An isoleucine, flanked by a methionine and an arginine, sits where the second and third helices of a 65-residue minibinder converge on their target, a UBC core domain-containing protein from the PVC group.

Target sequence: MSDGNLIHPRRVLAEVELVSSHFGEVQFEDNWVLVWGFDLPDTFNRSISKLLIVLPNNYPESPPADLYLIKGLKKNGKTPEHYFEDKYGDSDIRKKGYAWYSIHFYSWNANALSMIRGDNLLVAINALYDALKFDEGER

Starting binder sequence: MIRFTARTIEALKKSGNPRIRRFAEVAERLIEYEREESGQRDEEGDDEIADILFRYFFRTEDRLQ

Nothing here rests on a binding measurement; every structure and outcome is computed. Each trial alters the current lead, the best binder so far, and its changes are carried forward only if they improve on it.

Trial 1. On helix 2, binder Arg22 hydrogen-bonds to the backbone of target Ser20. What happens with tyrosine in place of Arg22?

Prediction: Computed binding stays about level. The tyrosine hydrogen-bonds to target Ser20 and rests against Ser21, while binder Arg59 gains a salt bridge to target Asp130. The new contacts seem worth about as much as the old.

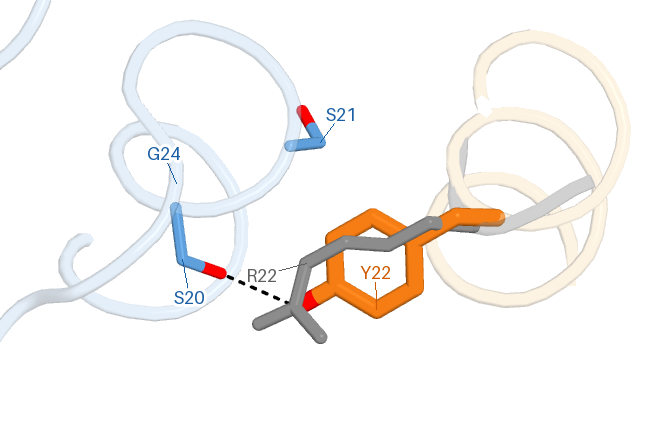
Tyrosine (orange) in place of Arg22 (gray), with target Ser20, Ser21 and Gly24 (blue). The close-ups each come from a single predicted structure, whose polar contacts are dashed; the text counts only contacts that most of the models share.

Trial 2. Binder Leu30, on helix 2, nestles against target Ala14, Leu18 and Met115; binder Glu48, on helix 3, forms a salt bridge with target Arg117. How do phenylalanine in place of Leu30 and tryptophan in place of Glu48 fare?

Prediction: The pair underperforms in silico, and the binder cannot be placed reliably. Crowding of the nonpolar patch or loss of the charge pair could be responsible.

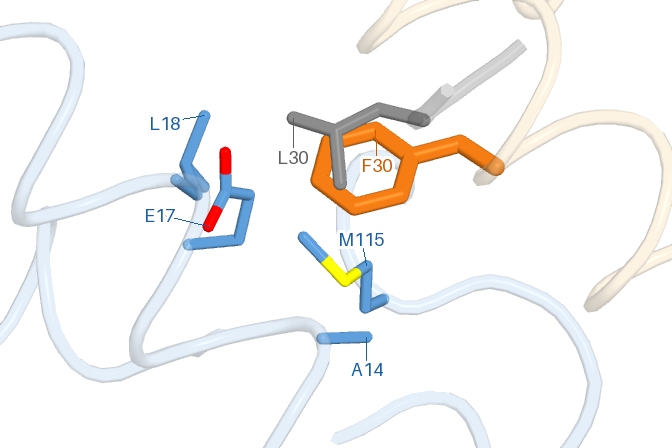
Phenylalanine in place of Leu30, with target Ala14, Leu18 and Met115.

Trial 3. On helix 2, binder Glu34 hydrogen-bonds to target Ser114 and the Met115 backbone and lies against Ile116. Binder Glu37 grazes target Ala112 and Leu113. What comes of aspartate in place of Glu34 and glutamine in place of Glu37?

Prediction: Computed binding goes up sharply, making this the current lead. Asp34 keeps only target Ser114 as a partner, and Gln37 brushes target Arg10 and Leu113. Binder Ser38 gains a backbone-to-backbone hydrogen bond with target Leu113, and binder Tyr33 and Ile49 meet target Met115 and Arg117 respectively, though some helix 3 packing is lost. The shorter acid may let helix 2 settle against the target loop, but neither change is tested alone.

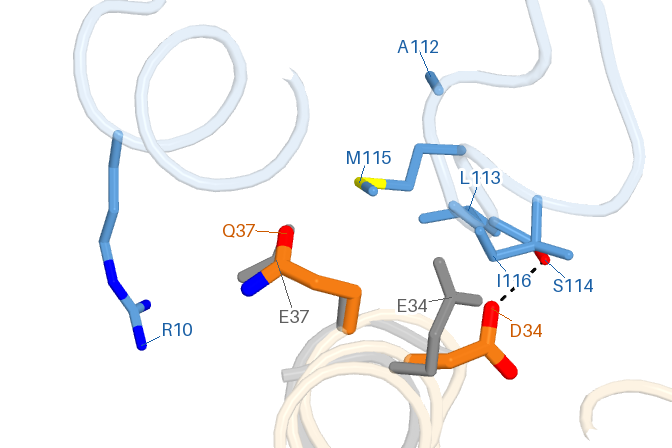
Aspartate in place of Glu34 and glutamine in place of Glu37, with target Arg10, Leu113 and Ser114.

Trial 4. Binder Ile52 and Leu53, on helix 3, both press against target Ile116. What about leucine in place of Ile52 and histidine in place of Leu53?

Prediction: The design comes out far behind in the prediction, with no dependable bound arrangement. Polar histidine probably suits this hydrocarbon side chain poorly, though the altered branching at position 52 may also matter.

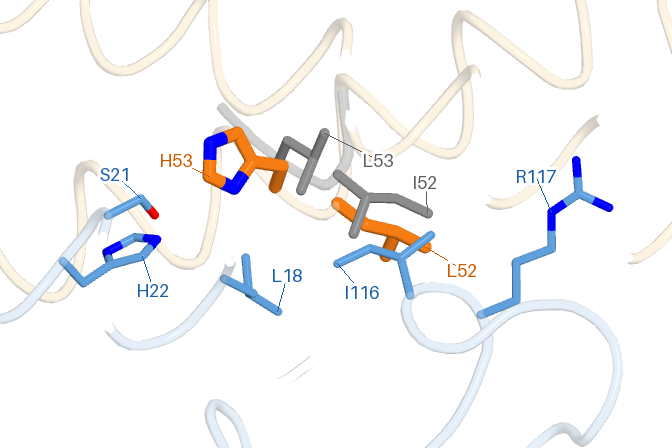
Leucine in place of Ile52 and histidine in place of Leu53, with target Leu18, His22 and Ile116.

Trial 5. Binder Phe23, on helix 2, only skims target Ser21, while binder Glu48 lies along target Arg117 and pairs with its charge. What follows from leucine in place of Phe23 and isoleucine in place of Glu48?

Prediction: Predicted affinity decreases steeply, and the binder's placement is uncertain. Isoleucine cannot form the salt bridge, and the phenylalanine may support the binder's own fold; either loss could contribute.

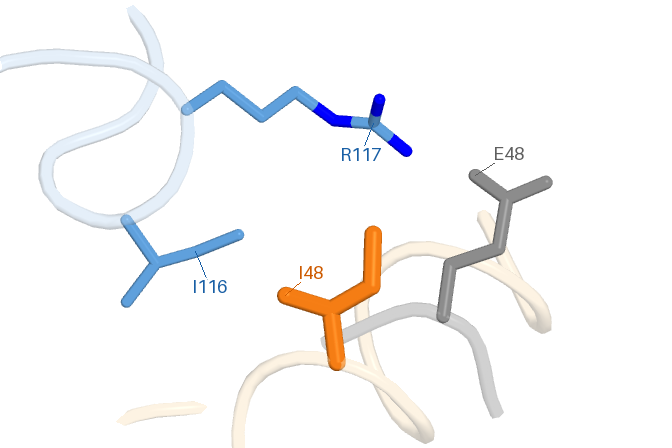
Isoleucine in place of Glu48, with target Ile116 and Arg117.

Trial 6. Binder Gly45, on helix 3, makes faint contact with target Arg117. What does serine in place of Gly45 do?

Prediction: Computed binding goes down sharply. The serine hydrogen-bonds to target Arg117, but binder Arg22 loses a hydrogen bond to target Ser20. A new bond in one region may shift the binder at another region's expense.

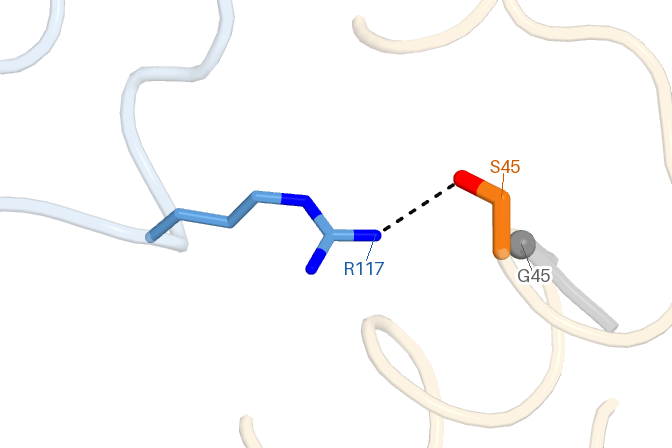
Serine in place of Gly45, with target Arg117.

Trial 7. Binder Arg19, on helix 2, hydrogen-bonds to the backbone of target His22. How does lysine in place of Arg19 compare?

Prediction: It underperforms in silico. The lysine finds no lasting partner, and binder Arg63 loses a salt bridge to target Asp39. Positive charge alone seems insufficient without arginine's reach and broad hydrogen-bonding tip.

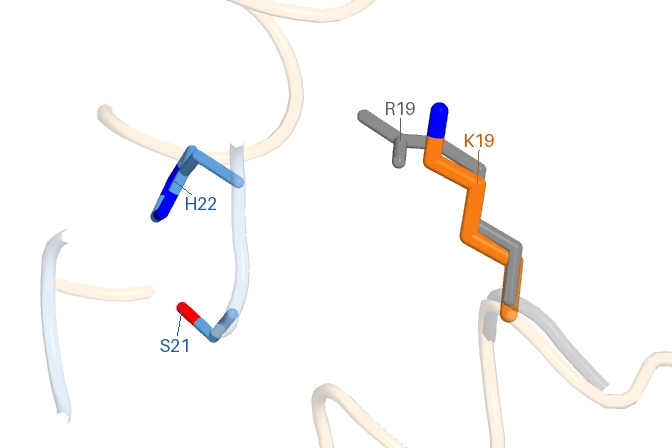
Lysine in place of Arg19, with target Ser21 and His22.

Trial 8. On helix 3, binder Glu48 pairs with target Arg117, and binder Arg59 pairs with target Asp130 while leaning on Asn126. What happens with aspartate in place of Glu48 and alanine in place of Arg59?

Prediction: Predicted affinity decreases. Asp48 keeps the salt bridge but loses the packing, Ala59 makes no stable contact, and binder Arg63 loses its bridge to target Asp39. Both new side chains may be too short.

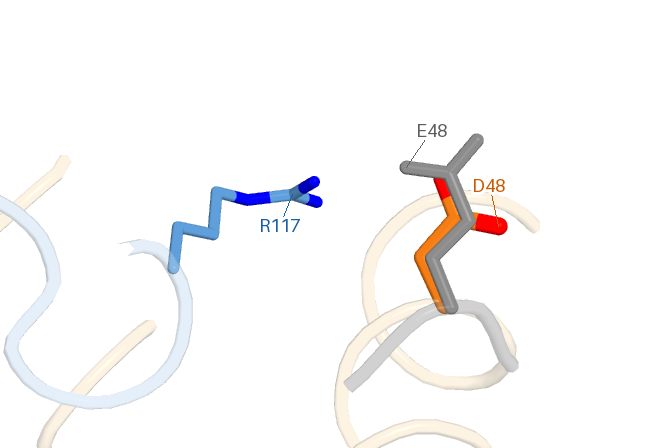
Aspartate in place of Glu48, with target Arg117.

Trial 9. In the current lead, which carries Asp34 and Gln37, Arg22 hydrogen-bonds to both the backbone and side chain of target Ser20. What does tyrosine in place of Arg22 do in this setting?

Prediction: The designs come out about even in the prediction. Tyrosine again bonds to target Ser20 and covers Ser21, apparently a fair exchange.

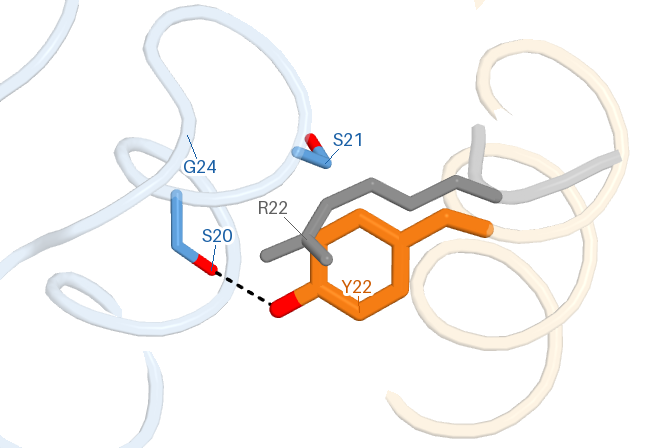
Tyrosine in place of Arg22, with target Ser20, Ser21 and Gly24.

Trial 10. Binder Arg22 still bonds to target Ser20, and binder Gly45 hardly reaches target Arg117. What if tyrosine in place of Arg22 accompanies serine in place of Gly45?

Prediction: The combination outperforms in silico and becomes the current lead. Tyr22 engages target Ser20 and Ser21, while Ser45 hydrogen-bonds to target Arg117. Separately, the tyrosine is neutral and the serine very costly, so their effects do not simply add. Perhaps the ring holds its contacts in the position that the serine's bond requires.

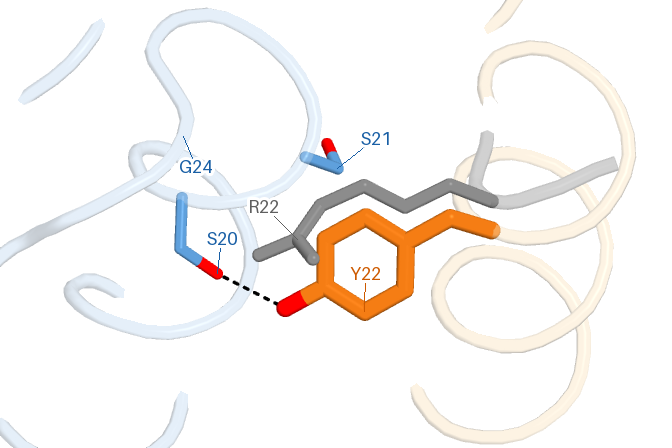
Tyrosine in place of Arg22, beside target Ser20 and Ser21.

Trial 11. Binder Tyr22 contacts target Ser20 and Ser21, and binder Asp34 hydrogen-bonds to target Ser114. What results from arginine in place of Tyr22 and glutamate in place of Asp34?

Prediction: Predicted affinity decreases greatly. Arg22 scarcely meets target Ser20. Glu34 regains target Met115 and Ile116, and other contacts appear, but binder Tyr33, Ser38 and Ser45 lose their links to target Met115, Leu113 and Arg117 respectively. The longer acid may displace helix 2 from the loop, while Arg22 alongside Ser45 repeats the unfavorable pairing of trial 6.

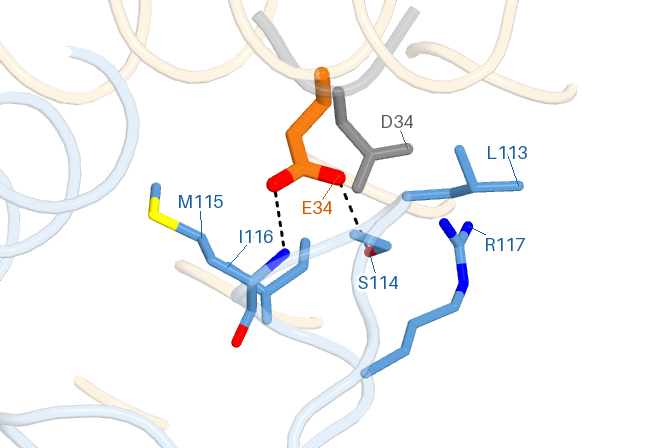
Glutamate in place of Asp34, with target Leu113, Ser114, Met115 and Ile116.

Trial 12. Binder Tyr22 lies by target Ser20 and Ser21; binder Arg59 touches target Asn126 and bridges to Asp130. How do arginine in place of Tyr22 and lysine in place of Arg59 fare?

Prediction: They come out behind in the prediction, although binder Leu30 gains contact with target Met115. Arg22 bonds only to the target Ser20 backbone, and Lys59 loses the salt bridge, merely brushing target Asn126. Either change could explain the decline.

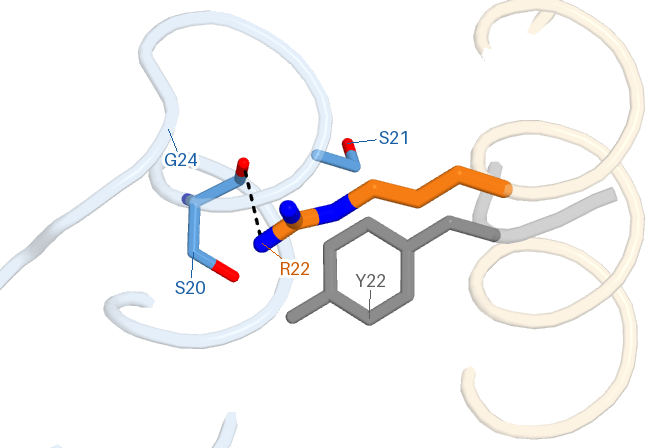
Arginine in place of Tyr22, with target Ser20 and Ser21.

Trial 13. Near the end of helix 3, binder Leu64 rests against target Asp39. What about arginine in place of Leu64?

Prediction: Predicted affinity is essentially unchanged. The arginine keeps that contact, adding a salt bridge to target Asp39 and a hydrogen bond to the His22 backbone. The cost of shedding water and ordering a flexible side chain may cancel the gain.

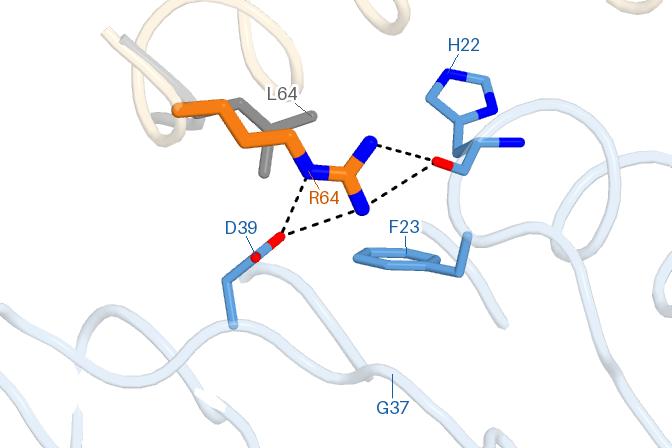
Arginine in place of Leu64, with target His22 and Asp39.

Trial 14. Binder Ile49, on helix 3, sits against target Ile116 and Arg117. What does valine in place of Ile49 do?

Prediction: Computed binding holds about steady. Valine keeps target Ile116 but leaves Arg117, and binder Asp34 loses packing against target Ser114. New contacts from binder Leu30 to target Met115 and binder Ser45 to target Arg117 may compensate.

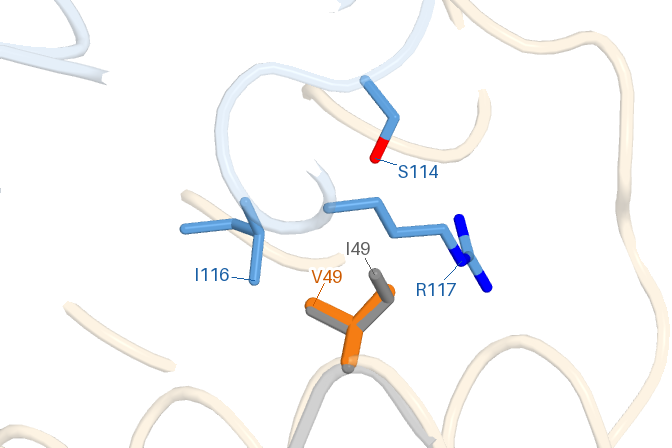
Valine in place of Ile49, with target Ser114, Ile116 and Arg117.

Trial 15. Binder Arg63, on helix 3, lies against target Phe23 and Tyr129 and hydrogen-bonds to Asn126. How does tryptophan in place of Arg63 compare?

Prediction: Computed binding goes down. The ring touches the same residues without the hydrogen bond, and binder Asp34 loses packing against target Ser114. This area, bordered by acids, probably prefers a positive hydrogen-bond donor to aromatic bulk.

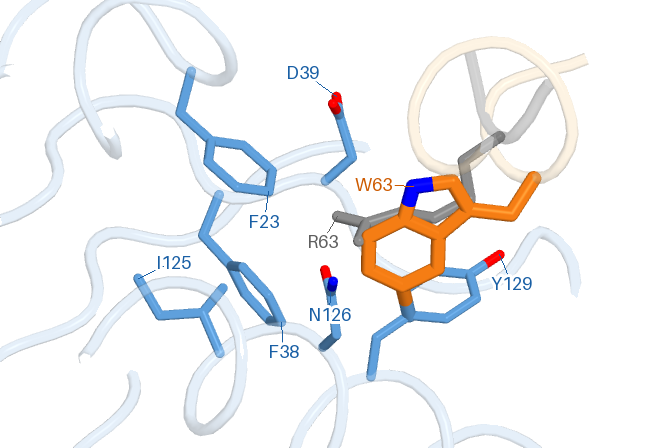
Tryptophan in place of Arg63, with target Phe23, Asp39, Asn126 and Tyr129.

Trial 16. In the current lead, Gln37 leans on target Leu113. What happens with arginine in place of Gln37?

Prediction: The variant underperforms in silico. Arginine retains the contact and binder Ile52 gains one with target Arg117, so the contacts do not explain the result. Repulsion from nearby target Arg10 is one possibility.

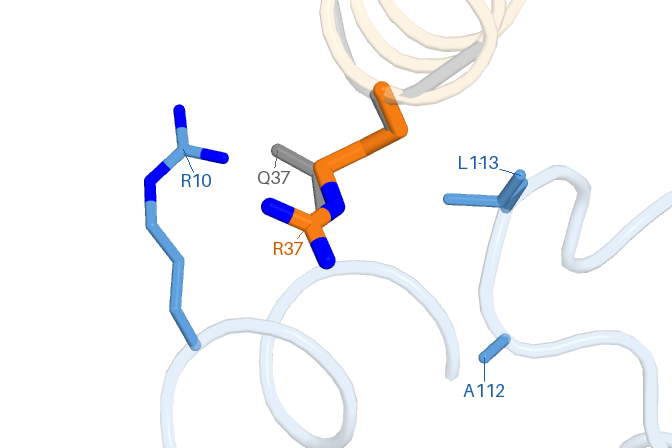
Arginine in place of Gln37, with target Arg10, Ala112 and Leu113.

Trial 17. Binder Phe23 lightly touches target Ser21, and binder Ser45 hydrogen-bonds to target Arg117. What comes of asparagine in place of Phe23 and tryptophan in place of Ser45?

Prediction: Computed binding goes down steeply, leaving no trustworthy model of the complex. Tryptophan may crowd target Arg117, and asparagine may weaken the binder's internal packing; the effects cannot be separated here.

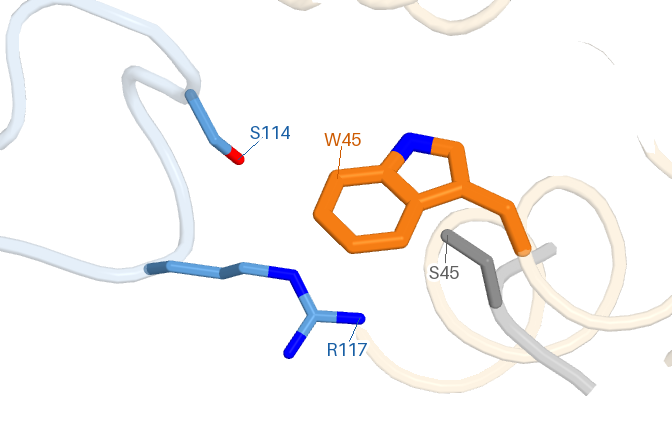
Tryptophan in place of Ser45, with target Ser114 and Arg117.

Trial 18. Binder Tyr56, on helix 3, covers target Leu122 and Val123. What follows from glutamine in place of Tyr56?

Prediction: The design comes out far ahead in the prediction and becomes the current lead. Glutamine keeps only target Leu122, and binder Arg59 leaves target Asn126, but binder Phe57 now meets target His22 and binder Thr60 meets target Phe23. The bulky ring may have been keeping its neighbors off the surface.

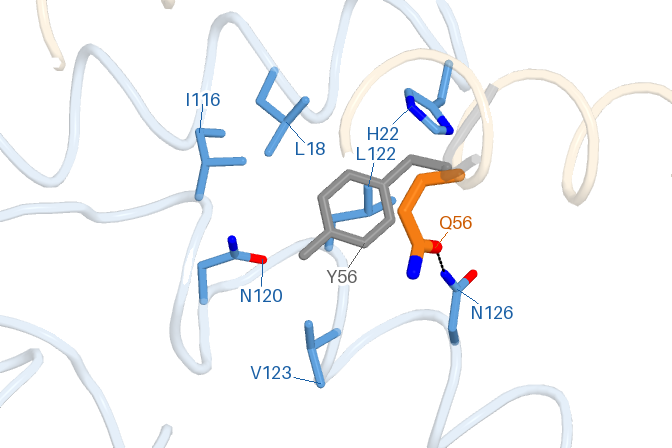
Glutamine in place of Tyr56, with target His22, Leu122 and Val123.

Trial 19. Binder Tyr33, on helix 2, spans target Arg10, Ala14 and Met115, while binder Ile49 touches target Ile116 and Arg117. What about phenylalanine in place of Tyr33 and valine in place of Ile49?

Prediction: The variant roughly matches the current lead in silico and is not kept. Phenylalanine retains the ring's contacts and adds target Arg11; valine again gives up target Arg117. The tyrosine hydroxyl appears dispensable.

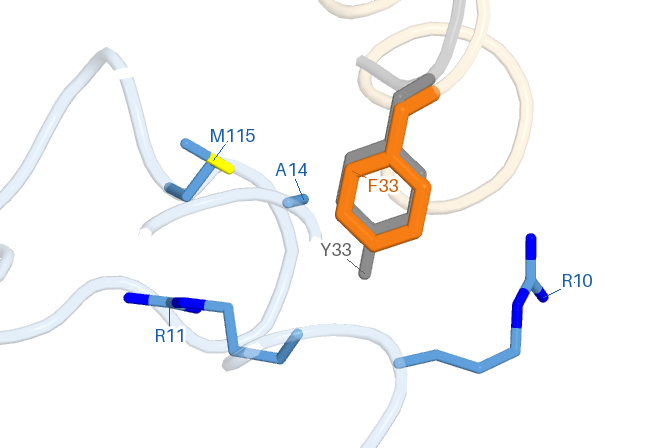
Phenylalanine in place of Tyr33, with target Arg10, Arg11, Ala14 and Met115.

The best design is that of trial 18, which carries Tyr22, Asp34, Gln37, Ser45 and Gln56. It far outperforms the starting binder in silico, with a confidently modelled interface.

Final binder sequence: MIRFTARTIEALKKSGNPRIRYFAEVAERLIEYDREQSGQRDEESDDEIADILFRQFFRTEDRLQ

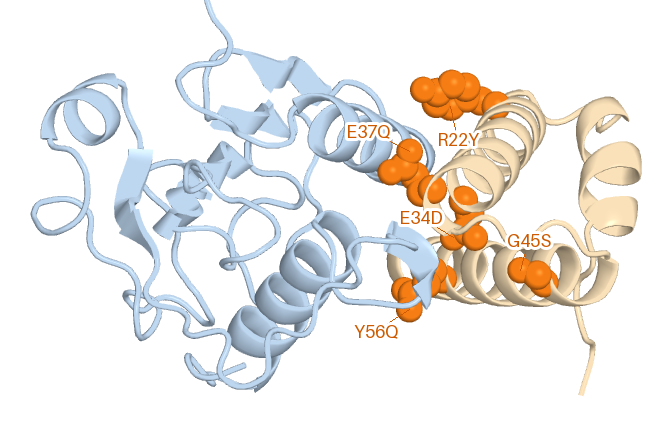
The final complex, with the target pale blue, the binder pale orange and side chains that differ from the start as orange spheres.

Against this target, the predictions favor a nonpolar center: aliphatic side chains at binder positions 49, 52 and 53 around target Ile116, leucine at 30 against target Ala14, Leu18 and Met115, and an aromatic ring at 33. They also favor modest size where it seems to let neighbors approach. Examples are glutamine at 56, beside target Leu122, and aspartate at 34 together with glutamine at 37, along the target loop bearing Leu113 and Ser114.

Around that center, the predictions favor long, complementary side chains. Binder Glu48 pairs with target Arg117, and binder Arg19, Arg59 and Arg63 reach target His22, Asp130 and Asn126 respectively. Salt bridges from binder Arg29 and Glu36 to target Glu17 and Arg10 persist but go untested. Serine at binder position 45 is favored only alongside tyrosine at 22.

The predictions disfavor lysine at binder position 19, arginine at 37 and tryptophan at 63. Less certainly, because the changes come in pairs, they argue against large rings at 30 or 45, histidine at 53, and replacing binder Phe23, Glu48 or Arg59. An added contact is best judged by what happens across the whole modelled interface.